# A nanobody interface on a Ferrimonas DUF3630 family protein

A leucine, set beside a cysteine in a surface loop, marks the site studied here on a DUF3630 family protein from Ferrimonas. The binder is a nanobody of 115 residues. All structures and binding outcomes described below come from computation rather than measurement.

Target sequence: MEPTVNALLLKLGRPQYSADRGQLLWPCPLTQEQAAEVAPQLMARLECQLGALEQGADRLFWPARFEDTVLGLQFEALCDSLWLEASDGALDGAETLAFLAAQVGAEHV

Starting binder: QLQLVESGGGLVQAGGSMRLSCAASRNIELLALGWHRQAPGKQRELVAKIYKGKPGYADSVKGRFTISRDNTKNTVYLQMNSLKVEDTAVYYCAAFDPETDESYWGQGTQVTVSS

The predicted pose of the binder on its target:
């Protein structure tokens, strides 16, 4: 019996926001396969549009967007992390990440 | 830049033990480190990892494999006990630097478990 996507979402840690690093990060102690299942649901809850998955050995990447702001969603298996960051050159990226961090009650780090 | 070089692989009888080493070209203290393996015809899979002192293991190796590191020697180890034929694979050392967002891989070392 496979765990549901909702059950996988409950395994994510409290999100952490770093203005210095420009990242909104969830501790994500899931396998790469499970992270790929959970990411679309998490992004839908933030009202983010998620593009096609690009898969590497330890890394997953999705292009993402919140309204007109271009973001990227990444997962790294070695450090159990799933995070949003602004795409290169996005002028509203920092404001958008701060807004999303507030919406999810992120811990400021 | 980080170079990783694995060693310690070879032929071993089922039920036996083997220790793999991965020498890094610089300090590894702040890195996330791991061992992957790839059996013929299969996808590469993560078998063990360690970051900030917390190890993690794939279910298929839990209780049999132990990852560790020696920061003074810039080396990460994989102790493999109770080896099975299905553990036969090329084993790769991997590192991820969260400060630079860069990943690094070794060239691999063959482990062959004979029945």
């Amino acid at each position: 019996m496979e765990p549901t996507v909702n059950a996988l979402l409950l395994k994510l840690g409290r999100p952490q926001y770093s203005a210095d690093r420009g990242q909104l990060l969830w501790p994500c102690p899931l396998t790469q396969e499970q992270a790929a299942e959970v990411a679309p649901q998490l992004m839908a809850r933030l009202e983010c549009q998620l593009g096609a998955l690009e898969q590497g050995a330890d890394r997953l990447f999705w292009p993402a967007r919140f309204e007109d702001t271009v973001l990227g969603l990444q997962f790294e298996a070695l450090c159990d992390s799933l995070w949003l960051e602004a795409s290169d050159g996005a002028l509203d990226g920092a404001e958008t990440l701060a807004f999303l961090a507030a919406q999810v009650g992120a811990e400021h780090v | 830049q980080l170079q990783l070089v694995e060693s310690g692989g070879g032929l071993v009888q089922a039920g036996g033990s083997m220790r793999l080493s991965c020498a890094a070209s610089r300090n590894i203290e702040l890195l996330a480190l791991g061992w992957h393996r790839q059996a013929p015809g299969k996808q590469r899979e993560l078998v063990a990892k360690i970051y900030k002192g917390k190890p993690g293991y794939a279910d298929s190796v839990k209780g049999r494999f132990t990852i560790s590191r020696d920061n003074t020697k810039n080396t990460v180890y994989l102790q493999m006990n109770s080896l099975k034929v299905e553990d036969t694979a090329v084993y790769y050392c991997a590192a991820f630097d969260p400060e630079t967002d860069e990943s690094y891989w070794g060239q691999g070392t063959q482990v062959t478990v004979s029945s």

Numbering is sequential along each chain and follows no antibody scheme. In the starting model, binder Ala32, Leu46, Lys49 and Phe96 surround target Leu78, while binder Tyr51 rests against target Cys79. The binder's framework His36 hydrogen-bonds to target Asp58, and its Glu99 and Asp101 form salt bridges with target Arg21 and Arg59, respectively.

Each step applies script-chosen changes to the parent sequence, meaning the best binder so far. Changes carry forward only when the prediction improves.

## The surface around target Leu78 and Cys79

Step 1 combines p.Tyr51Met, p.Ala94Asn and p.Phe96Asp. Tyr51 in CDR2 contacts target Cys79. In CDR3, Ala94 grazes target Asp58 and Leu78, and Phe96 lies across target Arg59, Glu76, Leu78 and Cys79. With these changes, the binder is predicted to hold the target far less firmly. No reliable pose emerges. Placing a carboxylate near target Glu76 is a plausible cost, although the changes cannot be separated.

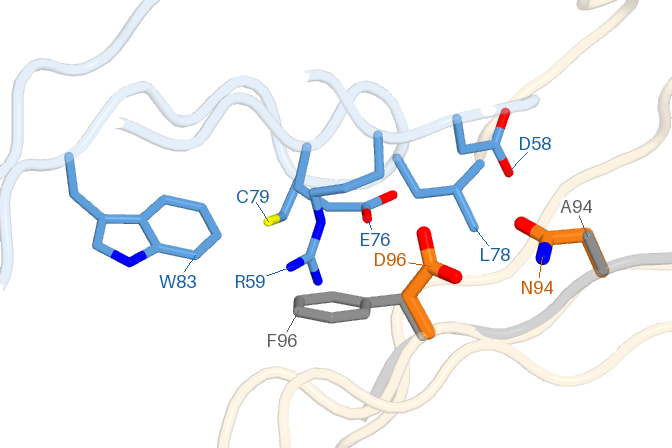
Changes p.Phe96Asp and p.Ala94Asn are laid onto the parent pose, with old side chains in gray, new ones in orange, and target residues, including Asp58, Glu76 and Leu78, in blue. In every panel, a dashed line is a polar contact in that particular model; only those that persist from model to model count as bonds in the text.

Step 2 pairs p.Lys49Asp with p.Phe96Pro, again replacing the ring that lies against the target loop. Lys49 in CDR2 hydrogen-bonds to the backbone of target Ala77, contacts target Leu78 and forms a salt bridge with target Asp80. Following these changes, the modelled complex is much less stable, and its geometry is uncertain. Repulsion from target Asp80 and lost aromatic packing could both contribute.

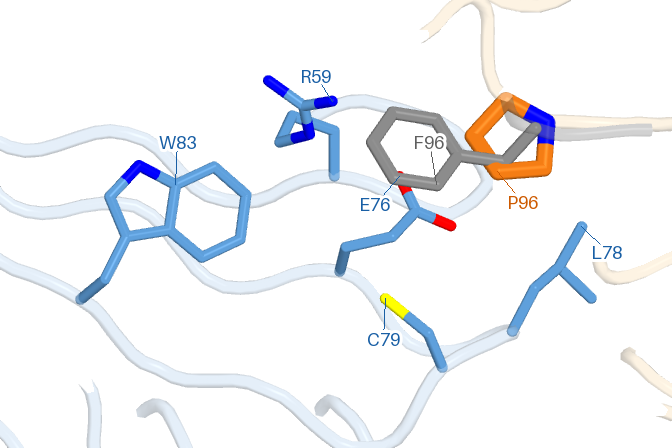
Change p.Phe96Pro is overlaid on the parent pose beside target Arg59, Glu76, Leu78 and Cys79.

Step 3 makes p.Gly34Asp, at a CDR1 glycine that just reaches target Leu78, and p.Phe96Met, at the ring beside that leucine. Against the parent sequence, the computed outcome is strongly negative for binding. The binder cannot be placed reliably. Methionine preserves hydrophobicity but not the flat ring, and aspartate may bring charge into a nonpolar space.

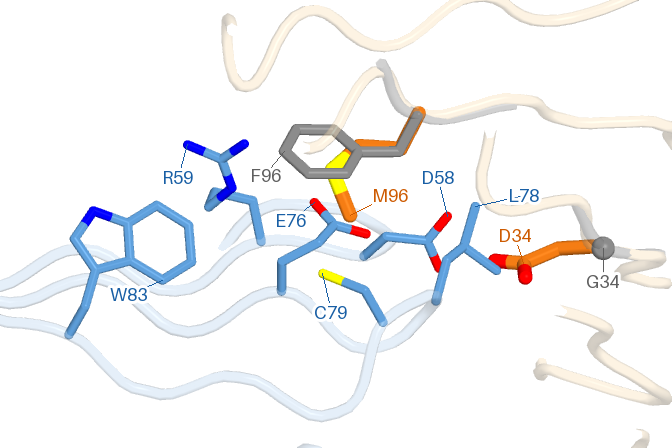
Changes p.Phe96Met and p.Gly34Asp are overlaid on the parent pose near target Asp58, Glu76 and Leu78.

Step 4 introduces p.Ala32Trp and p.Ser103Lys. Ala32 in CDR1 sits against target Leu78 and Cys79, while Ser103 in CDR3 skims target Arg59 and Glu76. The binder bearing both is predicted to stick to the target worse than the parent sequence. Without a dependable pose, crowding by tryptophan and repulsion between lysine and target Arg59 remain conjectures.

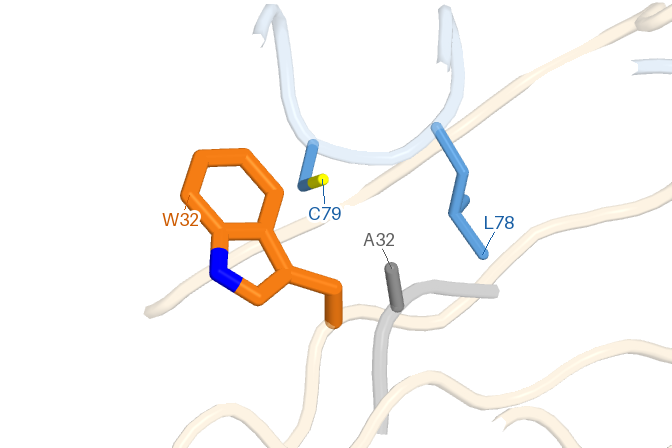
Change p.Ala32Trp is shown with target Leu78 and Cys79.

Step 5 combines p.Leu33Phe, p.Lys49His and p.Tyr51Gly. Leu33 in CDR1 has only marginal contact with target Leu78, whereas binder Lys49 and Tyr51 together engage the target from Ala77 to Asp80. These CDR1 and CDR2 changes greatly weaken predicted binding. No clear arrangement results. Histidine is shorter than lysine and mostly neutral, and glycine has no side chain, so the CDR2 contacts probably suffer.

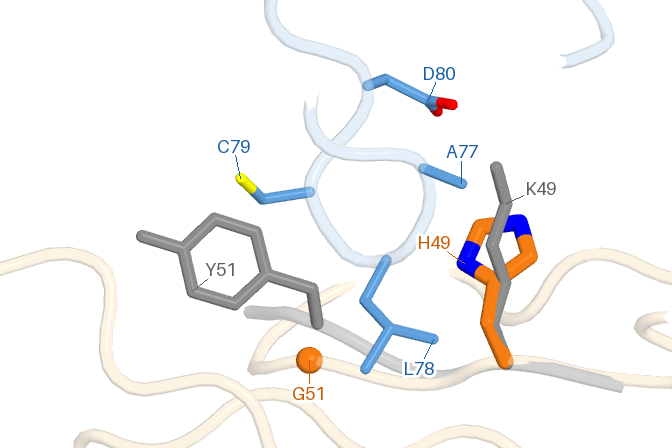
Changes p.Lys49His and p.Tyr51Gly are overlaid on the parent pose beside target Ala77, Leu78, Cys79 and Asp80.

Step 6 makes p.Gly34Met alone, at the glycine bordering target Leu78. Once methionine is in place, the binder is expected to bind much more loosely. Its position is unresolved, but the result suggests that glycine's faint contact does not imply room for a large side chain.

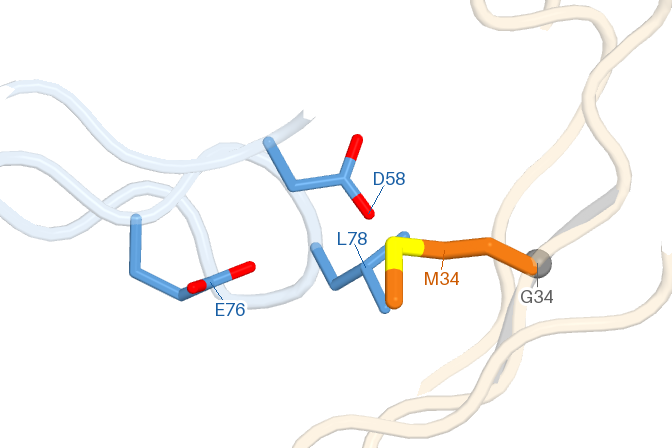
Change p.Gly34Met is overlaid on the parent pose with target Asp58, Glu76 and Leu78.

Step 7 tests p.Gly34Glu at the same glycine beside target Leu78. With glutamate, the binder is predicted to hold the target far less firmly, and again has no trustworthy pose. Nearby target Asp58 and Glu76 may repel the acid, but crowding better explains why neutral methionine also fares badly.

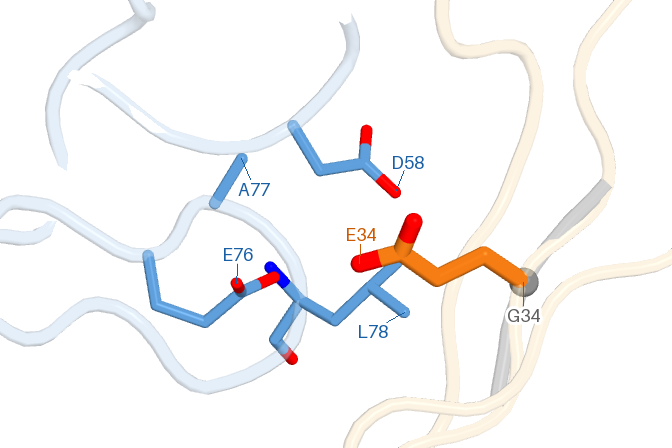
Change p.Gly34Glu is overlaid on the parent pose with target Asp58, Glu76, Ala77 and Leu78.

Step 8 pairs p.Ala32Val, at the alanine against target Leu78 and Cys79, with p.Ser103Tyr, at the serine skirting target Arg59 and Glu76. Following these changes, the modelled complex is much less stable. Its contacts cannot be assigned, and either enlarged side chain might obstruct a close approach.

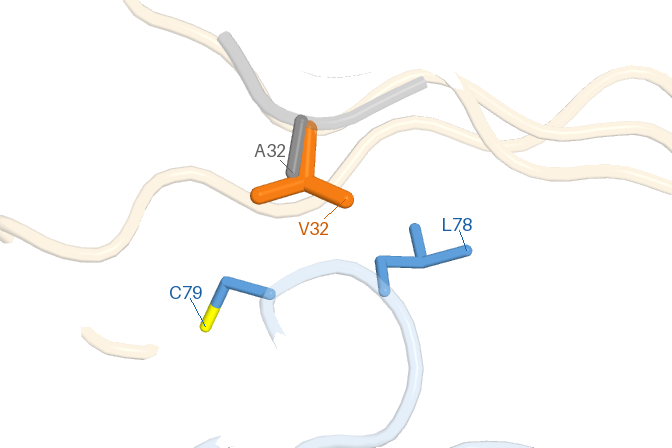
Change p.Ala32Val is overlaid on the parent pose against target Leu78 and Cys79.

## The target loop and its charged rim

Step 9 makes p.Ala94Glu and p.Pro98Thr in CDR3. Ala94 lightly touches target Asp58 and Leu78, and the backbone of binder Pro98 hydrogen-bonds to target Arg21. Relative to the parent sequence, the computed outcome is strongly negative for binding. No convincing pose is found. Glutamate may be unwelcome near target Asp58, and losing proline may loosen CDR3.

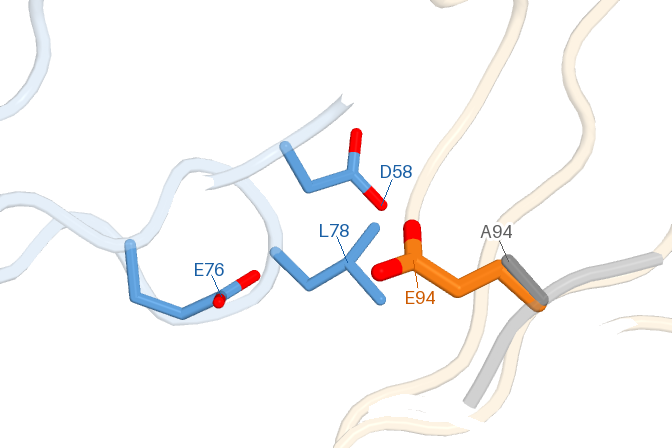
Change p.Ala94Glu is overlaid on the parent pose near target Asp58, Glu76 and Leu78.

Step 10 introduces p.Ser103Thr, where serine brushes target Arg59 and Glu76. The binder bearing threonine is predicted to stick about as well as the parent sequence, which is retained. Threonine makes the same glancing contacts, suggesting that its extra methyl group fits but adds little.

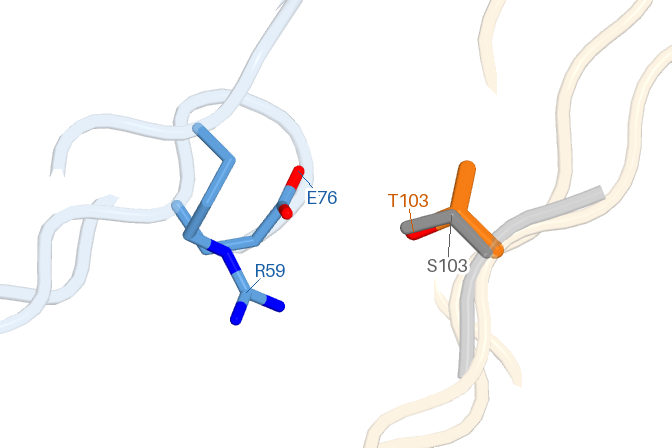
Change p.Ser103Thr is shown with target Arg59 and Glu76.

Step 11 combines p.Lys49Trp and p.Glu99Arg, at residues that form salt bridges with target Asp80 and Arg21, respectively. These CDR2 and CDR3 changes weaken predicted binding and leave the pose in doubt. Lost charge pairing is a likely reason, since tryptophan is neutral and arginine would face another arginine.

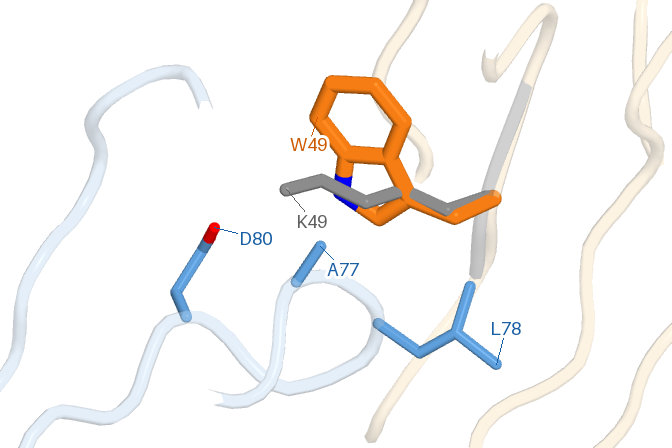
Change p.Lys49Trp is overlaid on the parent pose beside target Ala77, Leu78 and Asp80.

Step 12 makes p.Ala94Trp, at the alanine just within reach of target Asp58 and Leu78. Once tryptophan is in place, the binder is expected to bind much more loosely. The model settles on no definite placement, probably because the indole needs more room than this position offers.

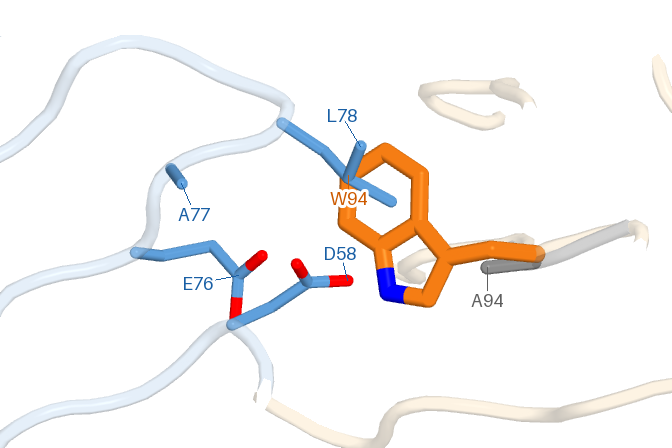
Change p.Ala94Trp is overlaid on the parent pose with target Asp58, Glu76, Ala77 and Leu78.

Step 13, still working from the starting binder, makes p.Ala32Gly, removing the methyl group that meets target Leu78 and Cys79. With glycine, the binder is predicted to hold the target more firmly, and this variant becomes the parent sequence. Gly32 only grazes those residues, but CDR3 contacts shift. Binder Pro98 now rests on target Cys79, binder Glu99 adds a backbone hydrogen bond to target Arg21, and binder Asp101 moves its salt bridge from target Arg59 to Arg21. Removing the methyl may let the target loop seat differently, trading local packing for contacts elsewhere.

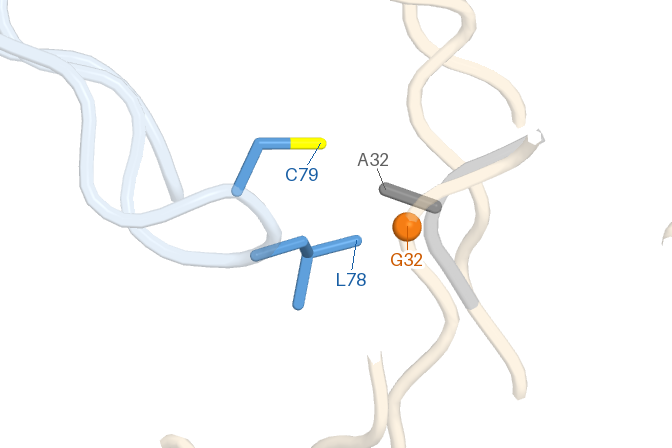
Change p.Ala32Gly is shown with target Leu78 and Cys79.

## The binder loops and the strands around target Trp83

Step 14 introduces p.Pro98Met, where proline contacts target Cys79 and hydrogen-bonds through its backbone to target Arg21. Following this change, the modelled complex is less stable. Met98 reaches target Trp83 instead. Binder Glu99 loses its backbone bond to target Arg21, while binder Asp101 leaves target Arg21 and Gln23 and pairs again with target Arg59. In this background, the new packing apparently fails to repay the lost polar contacts.

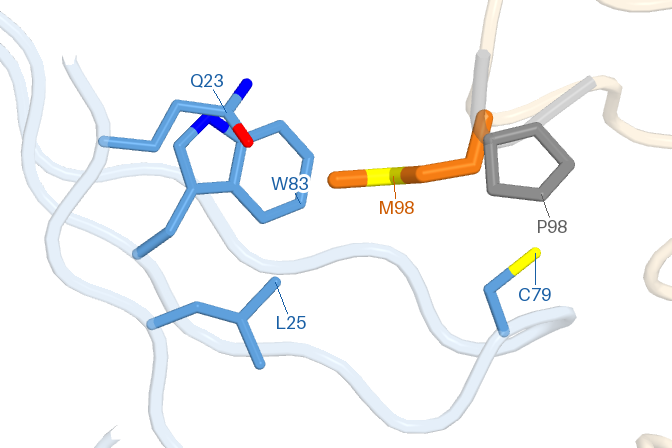
Change p.Pro98Met is shown with target Gln23, Leu25, Cys79 and Trp83.

Step 15 pairs p.Gly32Arg, at the glycine grazing target Leu78 and Cys79, with p.Tyr51Ala, at the ring resting on that cysteine. Against the parent sequence, the computed outcome is strongly negative for binding. There is no credible pose. Arginine may crowd the target loop, while alanine would give up aromatic packing.

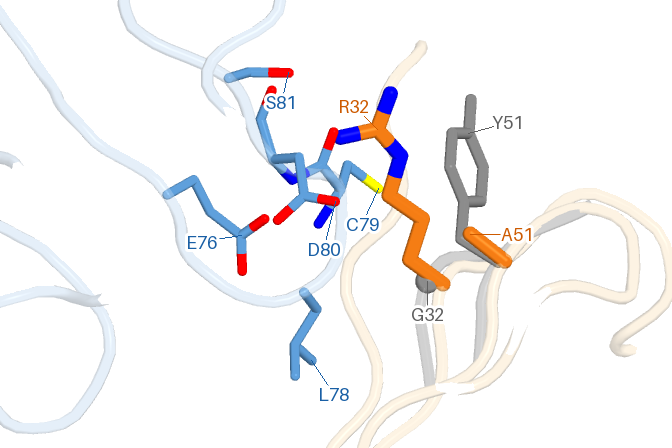
Changes p.Gly32Arg and p.Tyr51Ala are overlaid on the parent pose near target Glu76, Leu78, Cys79 and Asp80.

Step 16 combines p.Pro98Met with p.Asp101Gln. Pro98 contacts target Arg21 and Cys79. Binder Asp101 forms a salt bridge with target Arg21, a hydrogen bond with target Gln23 and a backbone hydrogen bond with target Arg59, and lies near the like-charged target Glu85. The binder bearing both changes is predicted to stick better than the parent sequence, and replaces it. Met98 and Gln101 both lie against target Trp83. Gln101 keeps the backbone bond and hydrogen-bonds to target Glu85, although binder Glu99 loses its backbone bond to target Arg21.

Comparison with step 14 isolates the benefit of glutamine when Met98 is present, probably because a neutral amide turns repulsion into a hydrogen bond. Whether glutamine needs the methionine remains untested.

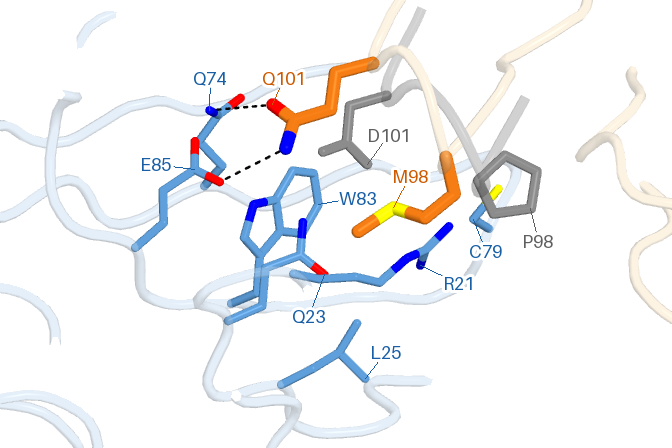
Changes p.Asp101Gln and p.Pro98Met are shown with target Arg21, Gln23, Gln74, Trp83 and Glu85.

Step 17 makes p.Leu30Ser and p.Leu33Ile in CDR1 and p.Lys54Ile in CDR2. Leu33 skims target Leu78, and the other residues have no persistent target contact. Once these changes are made, the binder is expected to bind more tightly, and all three carry forward. Ile33 touches the target just as lightly, and Ser30 and Ile54 also lack steady contacts, so the contacts do not explain the gain.

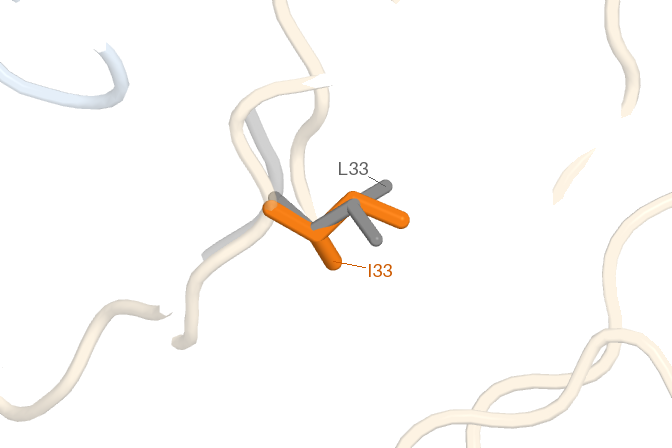
Change p.Leu33Ile is shown, with no target residue near enough to be drawn.

Step 18 combines the reversions p.Gly32Ala and p.Met98Pro with p.Gln101His. In the parent sequence, Gly32 grazes target Leu78 and Cys79, while binder Met98 and Gln101 contact target Trp83. Gln101 also hydrogen-bonds to target Gln74 and Glu85 and makes a backbone bond with target Arg59. With these changes, the binder is predicted to hold the target far less firmly, so the parent sequence stands.

Ala32 again presses on the target loop, and Pro98 has no lasting contact. His101 keeps the contacts with target Trp83 and Arg59 but engages target Gln23 instead of Gln74 and Glu85. In the binder framework, Trp105 gains contact with target Ala57, and His36 loses its hydrogen bond to target Asp58. The binder plausibly shifts to a poorer fit, though no single change can be blamed.

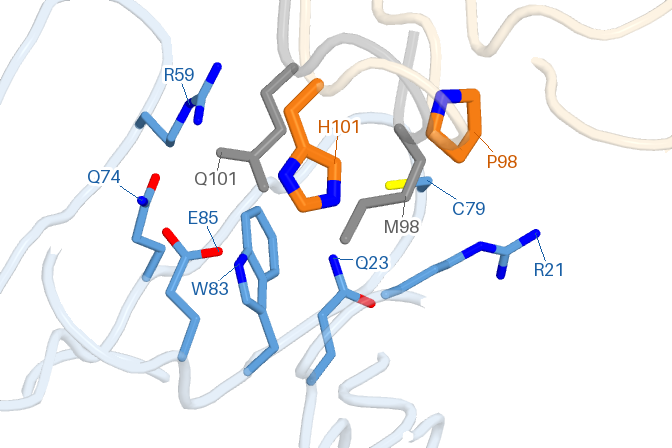
Changes p.Gln101His and p.Met98Pro are shown with target Gln23, Arg59, Gln74, Trp83 and Glu85.

## The whole interface

The best design comes from step 17 and carries p.Leu30Ser, p.Ala32Gly, p.Leu33Ile, p.Lys54Ile, p.Pro98Met and p.Asp101Gln. Its predicted binding is far better than that of the starting binder, and its interface is modelled with confidence.

Final binder: QLQLVESGGGLVQAGGSMRLSCAASRNIESLGIGWHRQAPGKQRELVAKIYKGIPGYADSVKGRFTISRDNTKNTVYLQMNSLKVEDTAVYYCAAFDMETQESYWGQGTQVTVSS

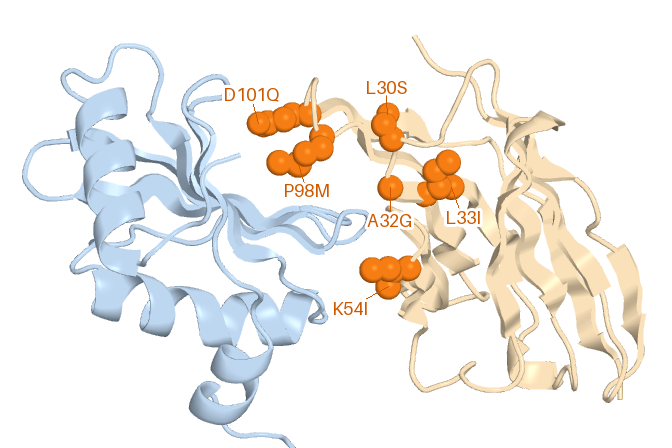
The final complex is shown with the target in pale blue, the binder in pale orange, and side chains that differ from the start as orange spheres.

The predictions favor a close, largely hydrophobic fit around target Leu78 and Cys79, supplied by binder Leu46 and the aromatic Tyr51 and Phe96. Around it, binder Lys49 and Glu99 offer opposite charges to target Asp80 and Arg21, and binder His36 hydrogen-bonds to target Asp58. Support for binder positions 49, 51, 96 and 99 comes from modelled contacts and combined changes, while positions 36 and 46 are never varied.

The predictions also favor small binder residues beside the target loop: glycine at 32 and 34, and alanine at 94. At target Trp83, Gln74 and Glu85, they favor a neutral amide at binder position 101 together with methionine at 98. Binder Ser30, Ile33 and Ile54 are favored as a group, and position 103 accepts serine or threonine. The predictions argue against bulky or charged side chains at binder positions 32, 34 and 94, removal of the rings at 51 and 96, charge reversal at 49 or 99, and methionine at 98 while position 101 remains aspartate.